Changes to an antibody Fv against a DUF1353 domain-containing protein

The target, a DUF1353 domain-containing protein: MARILTKLINVDIDYAYSQIHEPFVVQLDELKKAGLADTITIPAGFVHDYESVPLFKGTSKTGGVVHDYLCRADSVPLVTKKLAADCYFEVMESSDQTKATGKLQLARFWLRRWAKYVVVVVAPGYFHKHKVLATYEEMAG

The starting Fv, numbered sequentially along each chain: VH: EVQLVQSGAEVKKPGSSVKVSCKASGYTFTKSWMHWVRQAPGQGLEWIGEILPSKGVTKYNQKFKDRATLTVDKSTSTAYMELSSLRSEDTAVYYCARTIIFYYQAGLDVWGQGTLVTVSS VL: DIQMTQSPSSVSASVGDRVTITCKASQSVQYSLAWYQQKPGKSPKLLIYKASKLQSGVPSRFSDSGSGTDFTLTISSLQPEDFATYFCQQHFNYPLTFGGGTKVEIK

Co-folded model of the target and the binder:
């Protein structure tokens, strides 16, 4: 299970995006399993869109932040698309277990969690949006 | 072409305020963070703060939080930095500079020409 | 605040020399480092961002290396237009902070 080591200090900045205002530290078993350092520190000022999966937007803000970060070309550690998705699943699982109020809600959360995971694993351009260094020229073009 | 054009040099007395403008052109003003940085004579660069024009979200260097105010006018694509309770040590060249929203951590790629603010008694 | 320490404070060099400038952060900034060039009376110009990516229009003789706390900027063959002051800047945590600068002068 993921361990959230610092508070997520987050500020909405426009229509679909938010900025974190302090470094955000998360420990992830999926990184340890992959033989990598198991703790990430997401820098202050990091801009993210929470979750952009249709129908499920905003259901795991922490999971969205972690996934957006790990999809970047400058994440520490660098991870594969699959591993970023595995870390997303892990964070959602930890959050869903603390929020559920009964077996039915646990089952609904499980189905929702898997649906989100499949989307981020198979979506062809989603991972590279955050991994590719986009300049103003690239964004305008 | 992308340009940031700043207001002219100012001479101020201690205790007064200054408001420096920065007019942007050649890009989508709301897609970029606008930063303010100053450079005192014989000293290095010092970050004052940033503003995102779309919602006016700001972050300030704690050193300036009580004295600096960053604002924008989206209709004129102009950013403003106001510094109050001026002291002689606030004498510096003040720069505006931008970075795009998705590369807020990639450095400041376009700078204004600088505005000299002189605070003297 | 993350302190950025540059060395040397100045260097005298000739056209064609290899020049190396160092920047040390008081704590890890991962890859969140930028380099700027500033000529007298002018605003800074971005050279390198994210500790490896050259800005558009910057000559390939400029490169950097490093991560975490220790970074270097290298000019492989100094040209007449490269005589300037160079600054590093971290963008890992607020407030954003700059190194004290390194002046590259004609010998």
């Amino acid at each position: 299970m993921a361990r959230i080591l610092t508070k997520l200090i987050n500020v909405d900045i426009d229509y679909a995006y938010s900025q974190i205002h302090e470094p955000f530290v998360v420990q992830l078993d999926e990184l340890k399993k992959a033989g990598l350092a198991d703790t990430i520190t997401i820098p202050a000022g990091f801009v993210h869109d929470y979750e952009s999966v249709p129908l499920f937007k905003g259901t795991s803000k922490t999971g969205g932040v972690v996934h957006d970060y790990l999809c970047r070309a400058d994440s520490v550690p660098l991870v594969t698309k699959k591993l970023a998705a595995d870390c997303y699943f892990e964070v959602m699982e930890s959050s869903d277990q603390t929020k559920a109020t009964g077996k039915l809600q646990l089952a609904r959360f499980w189905l929702r969690r898997w649906a989100k995971y499949v989307v981020v694993v198979v979506a062809p351009g989603y991972f590279h949006k955050h991994k590719v260094l986009a300049t103003y020229e690239e964004m305008a073009g | 072409e992308v340009q940031l054009v700043q207001s002219g040099a100012e001479v101020k007395k201690p205790g007064s305020s200054v408001k420096v403008s920065c007019k942007a052109s050649g890009y989508t003003f709301t897609k970029s963070w606008m930063h303010w940085v100053r450079q005192a004579p014989g000293q290095g660069l010092e970050w004052i703060g940033e503003i995102l024009p779309s919602k006016g979200v700001t972050k300030y260097n704690q050193k300036f939080k009580d004295r600096a105010t960053l604002t924008v006018d989206k209709s004129t694509s102009t950013a403003y930095m106001e510094l109050s309770s001026l002291r002689s040590e606030d004498t510096a060249v003040y720069y505006c500079a931008r970075t795009i929203i998705f590369y807020y951590q990639a450095g400041l790629d376009v700078w204004g020409q600088g505005t000299l603010v002189t605070v003297s008694s | 605040d993350i302190q950025m320490t540059q060395s040397p404070s100045s260097v005298s060099a000739s056209v064609g020399d290899r020049v190396t400038i160092t920047c040390k952060a008081s704590q890890s900034v991962q890859y969140s480092l930028a380099w700027y060039q500033q000529k007298p009376g002018k605003s800074p110009k971005l050279l390198i961002y994210k500790a490896s990516k050259l800005q558009s229009g910057v000559p390939s003789r400029f490169s950097d290396s490093g991560s975490g706390t220790d970074f270097t900027l290298t000019i492989s063959s100094l040209q007449p237009e490269d005589f300037a002051t160079y600054f590093c800047q971290q963008h890992f945590n607020y407030p954003l902070t700059f190194g004290g600068g390194t002046k590259v002068e004609i010998k």

All structures and outcomes here are computed predictions, untested by experiment.

1. The opening round pairs heavy Leu52Val with light Phe92Val, and the predicted call is worse. In the parent, here the starting Fv, heavy Leu52 rests against target Ile13, while light Phe92 covers target Thr41 and Pro43 and shares a backbone hydrogen bond with Ala44. The variant cannot be placed reliably on the target. Valine may be too short for either patch, but the changes cannot be judged separately, and neither is kept.

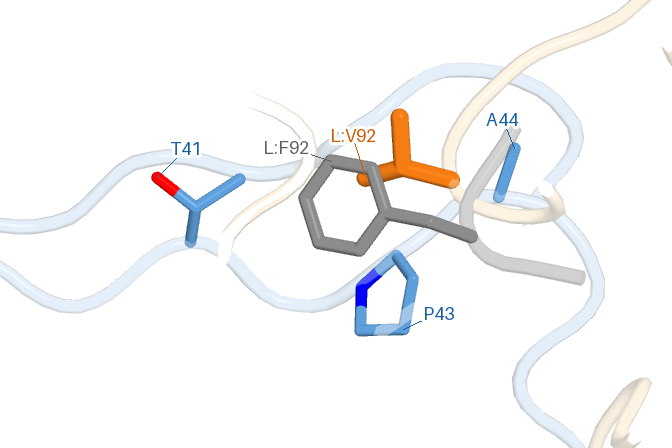
Light Phe92Val, with the old side chain gray, the new one orange, and target Thr41, Pro43 and Ala44 blue. Throughout, dashed lines are the polar contacts of just the one model drawn; the discussion ignores those that don't recur across predictions.

2. With light Gln30Met and light Tyr94Val, predicted binding moves sharply downward. Light Gln30 hydrogen-bonds to target Tyr69 and the Thr41 backbone and touches Val76; light Tyr94 hydrogen-bonds to target Gln19 and lies over Ala44 and Gly45. Neither new side chain is suited to those hydrogen bonds, which may be why no convincing pose emerges. The parent stays.

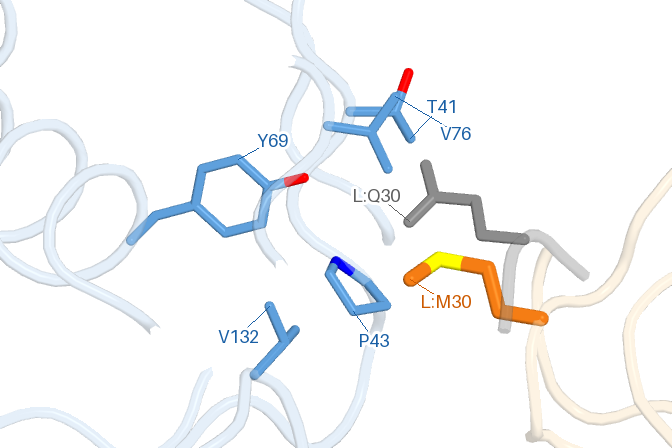
Light Gln30Met beside target Thr41, Tyr69 and Val76.

3. Once heavy Tyr27Leu, Ser54Phe and Tyr104Arg are made, the Fv is expected to grip more loosely than the parent. Beforehand, heavy Tyr27 meets target Tyr136, heavy Ser54 hydrogen-bonds to the backbone of target Ile13, and heavy Tyr104 lies on target Gly45 and Phe46. Afterwards the pose is uncertain. Losing the serine hydroxyl could hurt, as could placing a positive charge near target Arg72. All three changes are dropped.

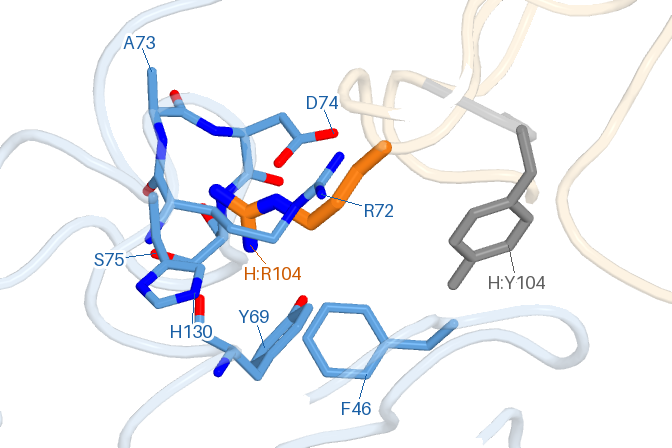
Heavy Tyr104Arg laid onto the parent's pose, near target Phe46, Arg72 and Asp74.

4. For heavy Ala106Tyr with light His91Ser, the computed result is tighter binding. Neither original residue contacts the target consistently. Now heavy Tyr106, in CDR-H3, reaches target Tyr136, and the unchanged heavy Asp109 joins it there, while light Ser91 just grazes target Ala44. The added ring may help, or the smaller serine may let the loops settle differently. Both changes enter the new parent.

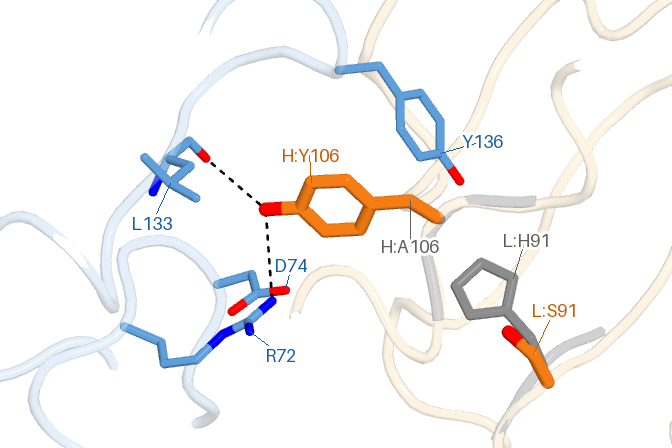
Heavy Ala106Tyr and light His91Ser, with target Arg72, Asp74, Leu133 and Tyr136.

5. Predicted affinity after heavy Tyr104Gly and light Tyr49Leu stands far below the parent's. Heavy Tyr104 spans target Pro43, Gly45 and Phe46 in the parent, whereas light Tyr49, in the framework, only brushes target Thr135. The variant has no dependable pose. Glycine removes the side chain and loosens the loop, making it a plausible culprit, though the framework change may contribute. Both are discarded.

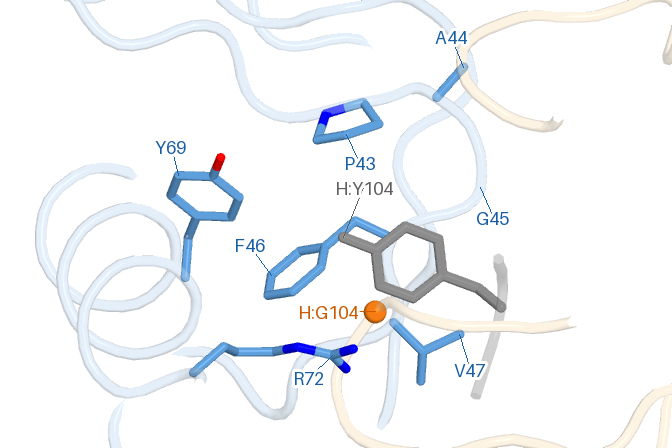
Heavy Tyr104Gly laid onto the parent's pose, by target Pro43, Gly45 and Phe46.

6. On heavy Tyr103Trp with light Phe92Val, the predicted call is much worse. In the parent, heavy Tyr103 sits against target Tyr136 and Met139, and light Phe92 contacts target Pro23, Thr41 and Pro43 alongside its backbone bond to Ala44. The new complex is too uncertain to read. Light Val92 has now appeared in two losing variants, suggesting that this proline-lined surface prefers a broad ring, although each time it has company. The parent is retained.

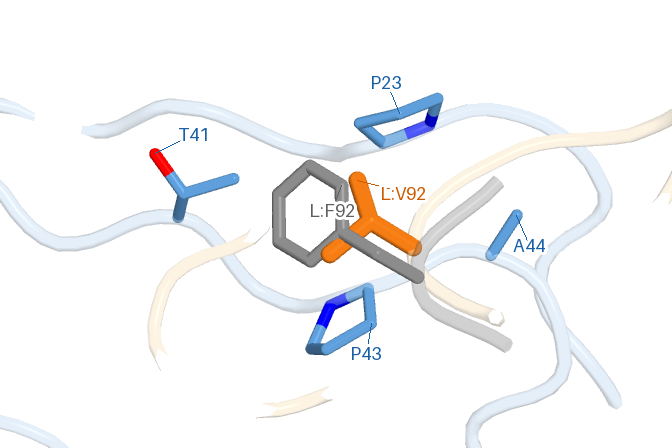
Light Phe92Val with target Pro23, Thr41, Pro43 and Ala44.

7. Heavy Gln105Trp and light Asn93Ser send modelled binding downward. Heavy Gln105 touches target Pro43 and hydrogen-bonds to the Ala44 backbone; tryptophan merely skims target Ala44, Gly45, Arg72 and Asp74. Light Ser93 keeps the asparagine's contact with target Pro23. The pose shifts, taking heavy Trp33 and Val57 off target Ile13 and heavy Ile100 off target Met139. New contacts, including a salt bridge from heavy Lys59 to target Glu22, apparently do not repay that lost hydrophobic packing. Neither change survives.

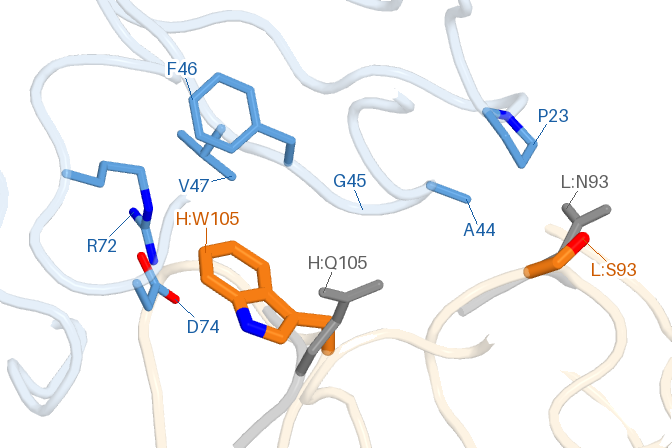
Heavy Gln105Trp and light Asn93Ser, with target Pro23, Ala44, Gly45, Arg72 and Asp74.

8. With heavy Ile100Leu and light Asn93Ser in place, the Fv is predicted to hold less tightly than the parent. Heavy Ile100 nestles against target Tyr136, Met139 and Ala140, but leucine makes only glancing contact with the first two. Light Ser93 again preserves the contact with target Pro23. Leucine's different branching may fit poorly, or the serine, shared with the previous round, may carry a cost the contacts do not show. The parent stands.

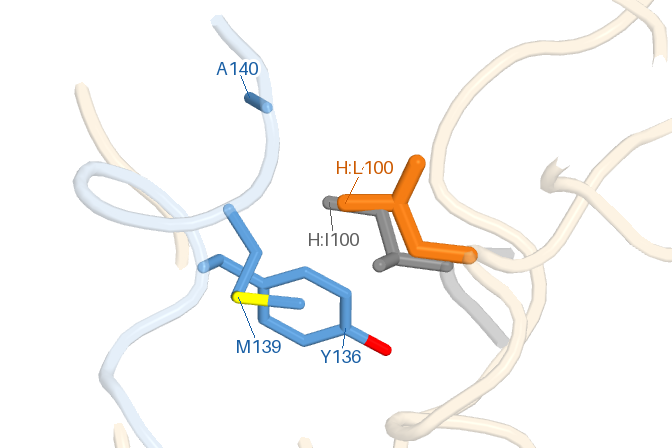
Heavy Ile100Leu beside target Tyr136, Met139 and Ala140.

9. Computed binding for heavy Ile100Glu with heavy Tyr106Ala is essentially unaltered. Neither new residue holds a steady contact, so the isoleucine's packing against target Tyr136, Met139 and Ala140 goes, as does the tyrosine's against Tyr136. Heavy Asp109 leaves that target residue too. The contacts do not explain why this costs so little, but the result cautions against crediting round 4 to the tyrosine alone. The changes are not adopted.

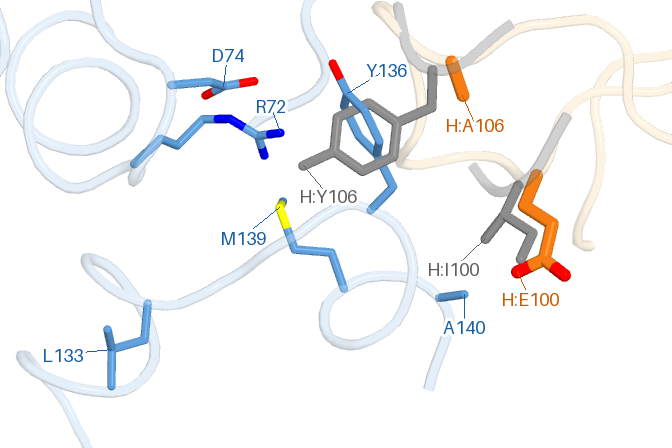
Heavy Ile100Glu and Tyr106Ala, with target Leu133, Tyr136, Met139 and Ala140.

10. After heavy Tyr106Met and Leu108Phe, predicted affinity stands about level with the parent's. Methionine gives up the tyrosine's contact with target Tyr136, and heavy position 108 has no stable contact either way. As the pose moves, heavy Glu50 gains a hydrogen bond to target Gln19 and heavy Ile101 trades target Ile13 for Leu133, while some packing on target Gly45 and Met139 is lost. Gains and losses may roughly cancel, and the parent is unchanged.

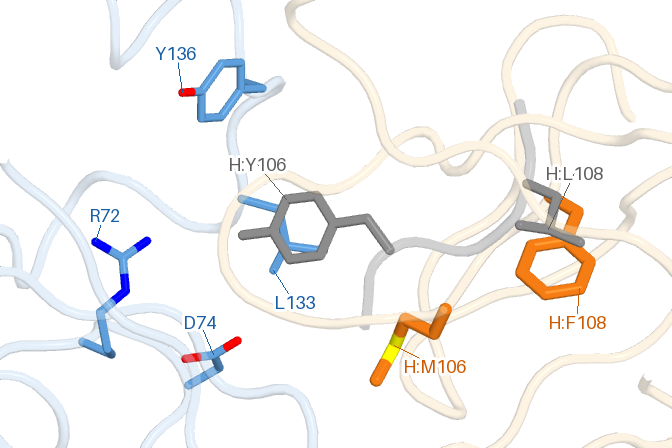
Heavy Tyr106Met and Leu108Phe, with target Arg72, Asp74, Leu133 and Tyr136.

11. For heavy Phe102Tyr, Tyr103Phe and Tyr104Lys together, the predicted verdict is far worse. In the parent, heavy Phe102 fits against target Tyr17, Val47 and Met139, its backbone hydrogen-bonded to Arg72. Heavy Tyr103 covers target Tyr136 and Met139, and heavy Tyr104 covers target Pro43, Gly45 and Phe46. No trustworthy pose remains. Moving a hydroxyl and adding a charge within this largely hydrophobic contact could each be costly. The set is dropped.

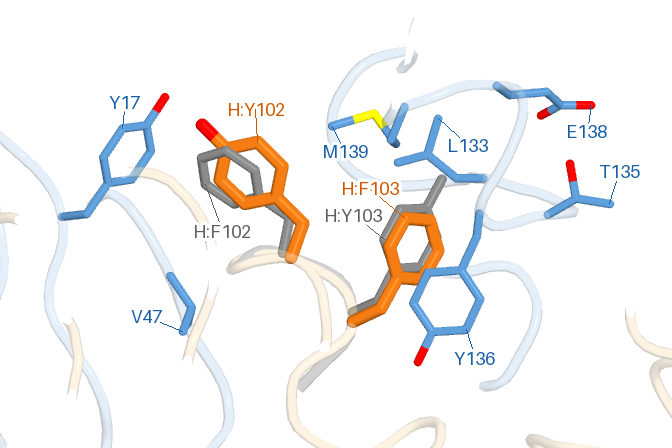
Heavy Phe102Tyr and Tyr103Phe laid onto the parent's pose, among target Tyr17, Val47, Tyr136 and Met139.

12. Heavy Glu50Tyr with light Tyr94Lys takes predicted binding steeply downward. Heavy Glu50 scarcely reaches target Gln19, but light Tyr94 hydrogen-bonds to it and rests on target His21, Ala44 and Gly45. The variant finds no reliable placement. As in round 2, losing the tyrosine's combination of flat ring and hydroxyl is a reasonable explanation, though new bulk at heavy position 50 could also crowd the site. Neither is kept.

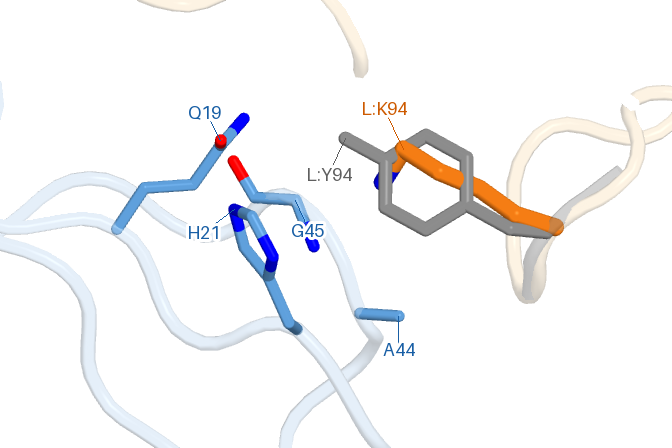
Light Tyr94Lys laid onto the parent's pose, with target Gln19, His21, Ala44 and Gly45.

13. Once heavy Phe102Ile and light Asn93Val are made, the expected grip is far looser than the parent's. Isoleucine touches only target Thr135, abandoning the phenylalanine's packing with target Tyr17, Val47 and Met139 and its backbone bond to Arg72. Heavy Ile101 picks up target Val47, and heavy Asp109 loses target Tyr136. Light Val93 still meets target Pro23, so the contacts point toward the missing ring without clearing the valine. The parent stays.

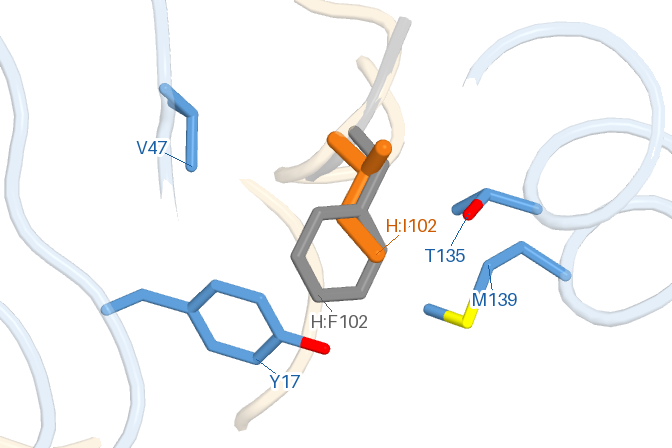
Heavy Phe102Ile with target Tyr17, Val47, Thr135 and Met139.

14. For heavy Ile101Asn and Tyr104Ile, the computation gives tighter binding. Heavy Ile101 touches target Ile13, and heavy Tyr104 lies on target Pro43, Gly45 and Phe46, yet neither replacement makes a lasting contact. Instead the pose shifts: heavy Tyr103 packs against and hydrogen-bonds to target Tyr17, heavy Gln105 bonds to the backbone of target Gly45, and heavy Asp109 releases target Tyr136. The benefit presumably comes from this reseating of CDR-H3, which needs no ring at heavy position 104. Both changes carry forward.

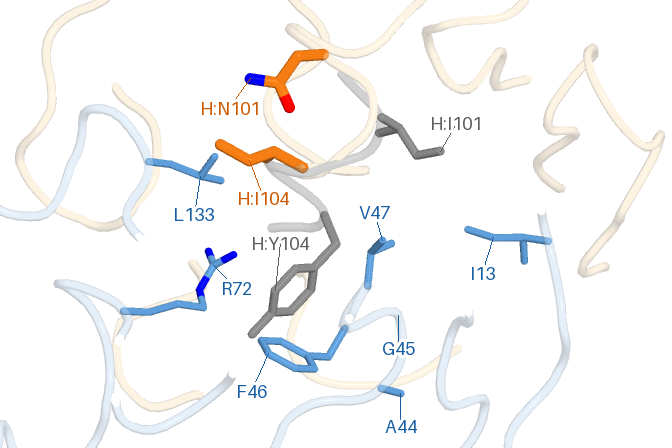
Heavy Tyr104Ile and Ile101Asn, with target Ile13, Gly45, Phe46 and Arg72.

15. Modelled affinity after heavy Phe29Arg, heavy Thr99Met and light Ser32Asn stands above the parent's. Heavy Arg29 lies against target Tyr136, where the phenylalanine has no steady contact. Heavy position 99 still makes no consistent contact, and light position 32 still just brushes target Pro43. The pose moves again: heavy Lys31 hydrogen-bonds to target Tyr17, and heavy Tyr103 gains packing and a backbone-to-backbone bond with target Val47. These gains seem to outweigh heavy Leu52 leaving target Ile13 and the lost bonds from heavy Gln105 to target Gly45 and light Gln30 to target Thr41. All three changes are kept, with no way to divide the credit.

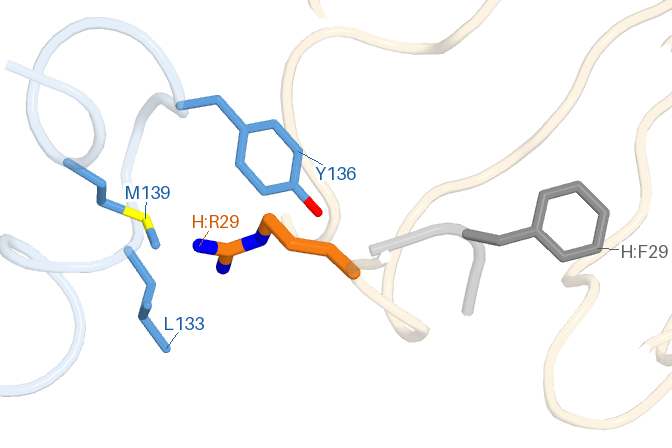
Heavy Phe29Arg, with the parent laid onto the new pose, near target Leu133, Tyr136 and Met139.

The best design overall comes from round 15: VH: EVQLVQSGAEVKKPGSSVKVSCKASGYTRTKSWMHWVRQAPGQGLEWIGEILPSKGVTKYNQKFKDRATLTVDKSTSTAYMELSSLRSEDTAVYYCARMINFYIQYGLDVWGQGTLVTVSS VL: DIQMTQSPSSVSASVGDRVTITCKASQSVQYNLAWYQQKPGKSPKLLIYKASKLQSGVPSRFSDSGSGTDFTLTISSLQPEDFATYFCQQSFNYPLTFGGGTKVEIK

It carries heavy Phe29Arg, Thr99Met, Ile101Asn, Tyr104Ile and Ala106Tyr, with light Ser32Asn and His91Ser. Its predicted binding is far better than the starting Fv's, and its interface is modelled with moderate confidence.

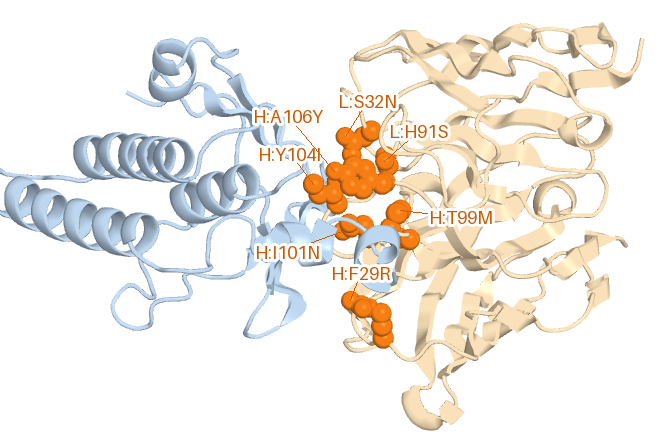
The whole final complex, with the target pale blue, the Fv pale orange, and side chains that differ from the start as orange spheres.

Against this target, the predictions favor an interface built around the third CDR of each chain. In the light chain, that means a broad ring at 92 over target Pro23, Thr41 and Pro43, with its backbone bonded to Ala44, and a tyrosine at light 94 that covers target Ala44 and Gly45 while reaching Gln19. Light Asn93 seems worth keeping, since every variant replacing it fares worse. In the heavy chain, they favor aromatics at 102 and 103 against target Tyr17 and Val47, an uncharged hydrophobic side chain at heavy 104, where isoleucine ends up against target Phe46 and Arg72, and glutamine over tryptophan at heavy 105. Heavy Trp33, Lys55 and Val57 complete the contact around target Ile13.

The region around target Tyr136 looks more forgiving: heavy Arg29 reaches it in the final design, but heavy positions 100 and 106 can together give up their contacts there at little predicted cost. The changes to avoid are removing the rings at light 92, light 94 or heavy 102, and putting glycine or a positive charge at heavy 104. Each of these preferences is inferred from changes made in combination.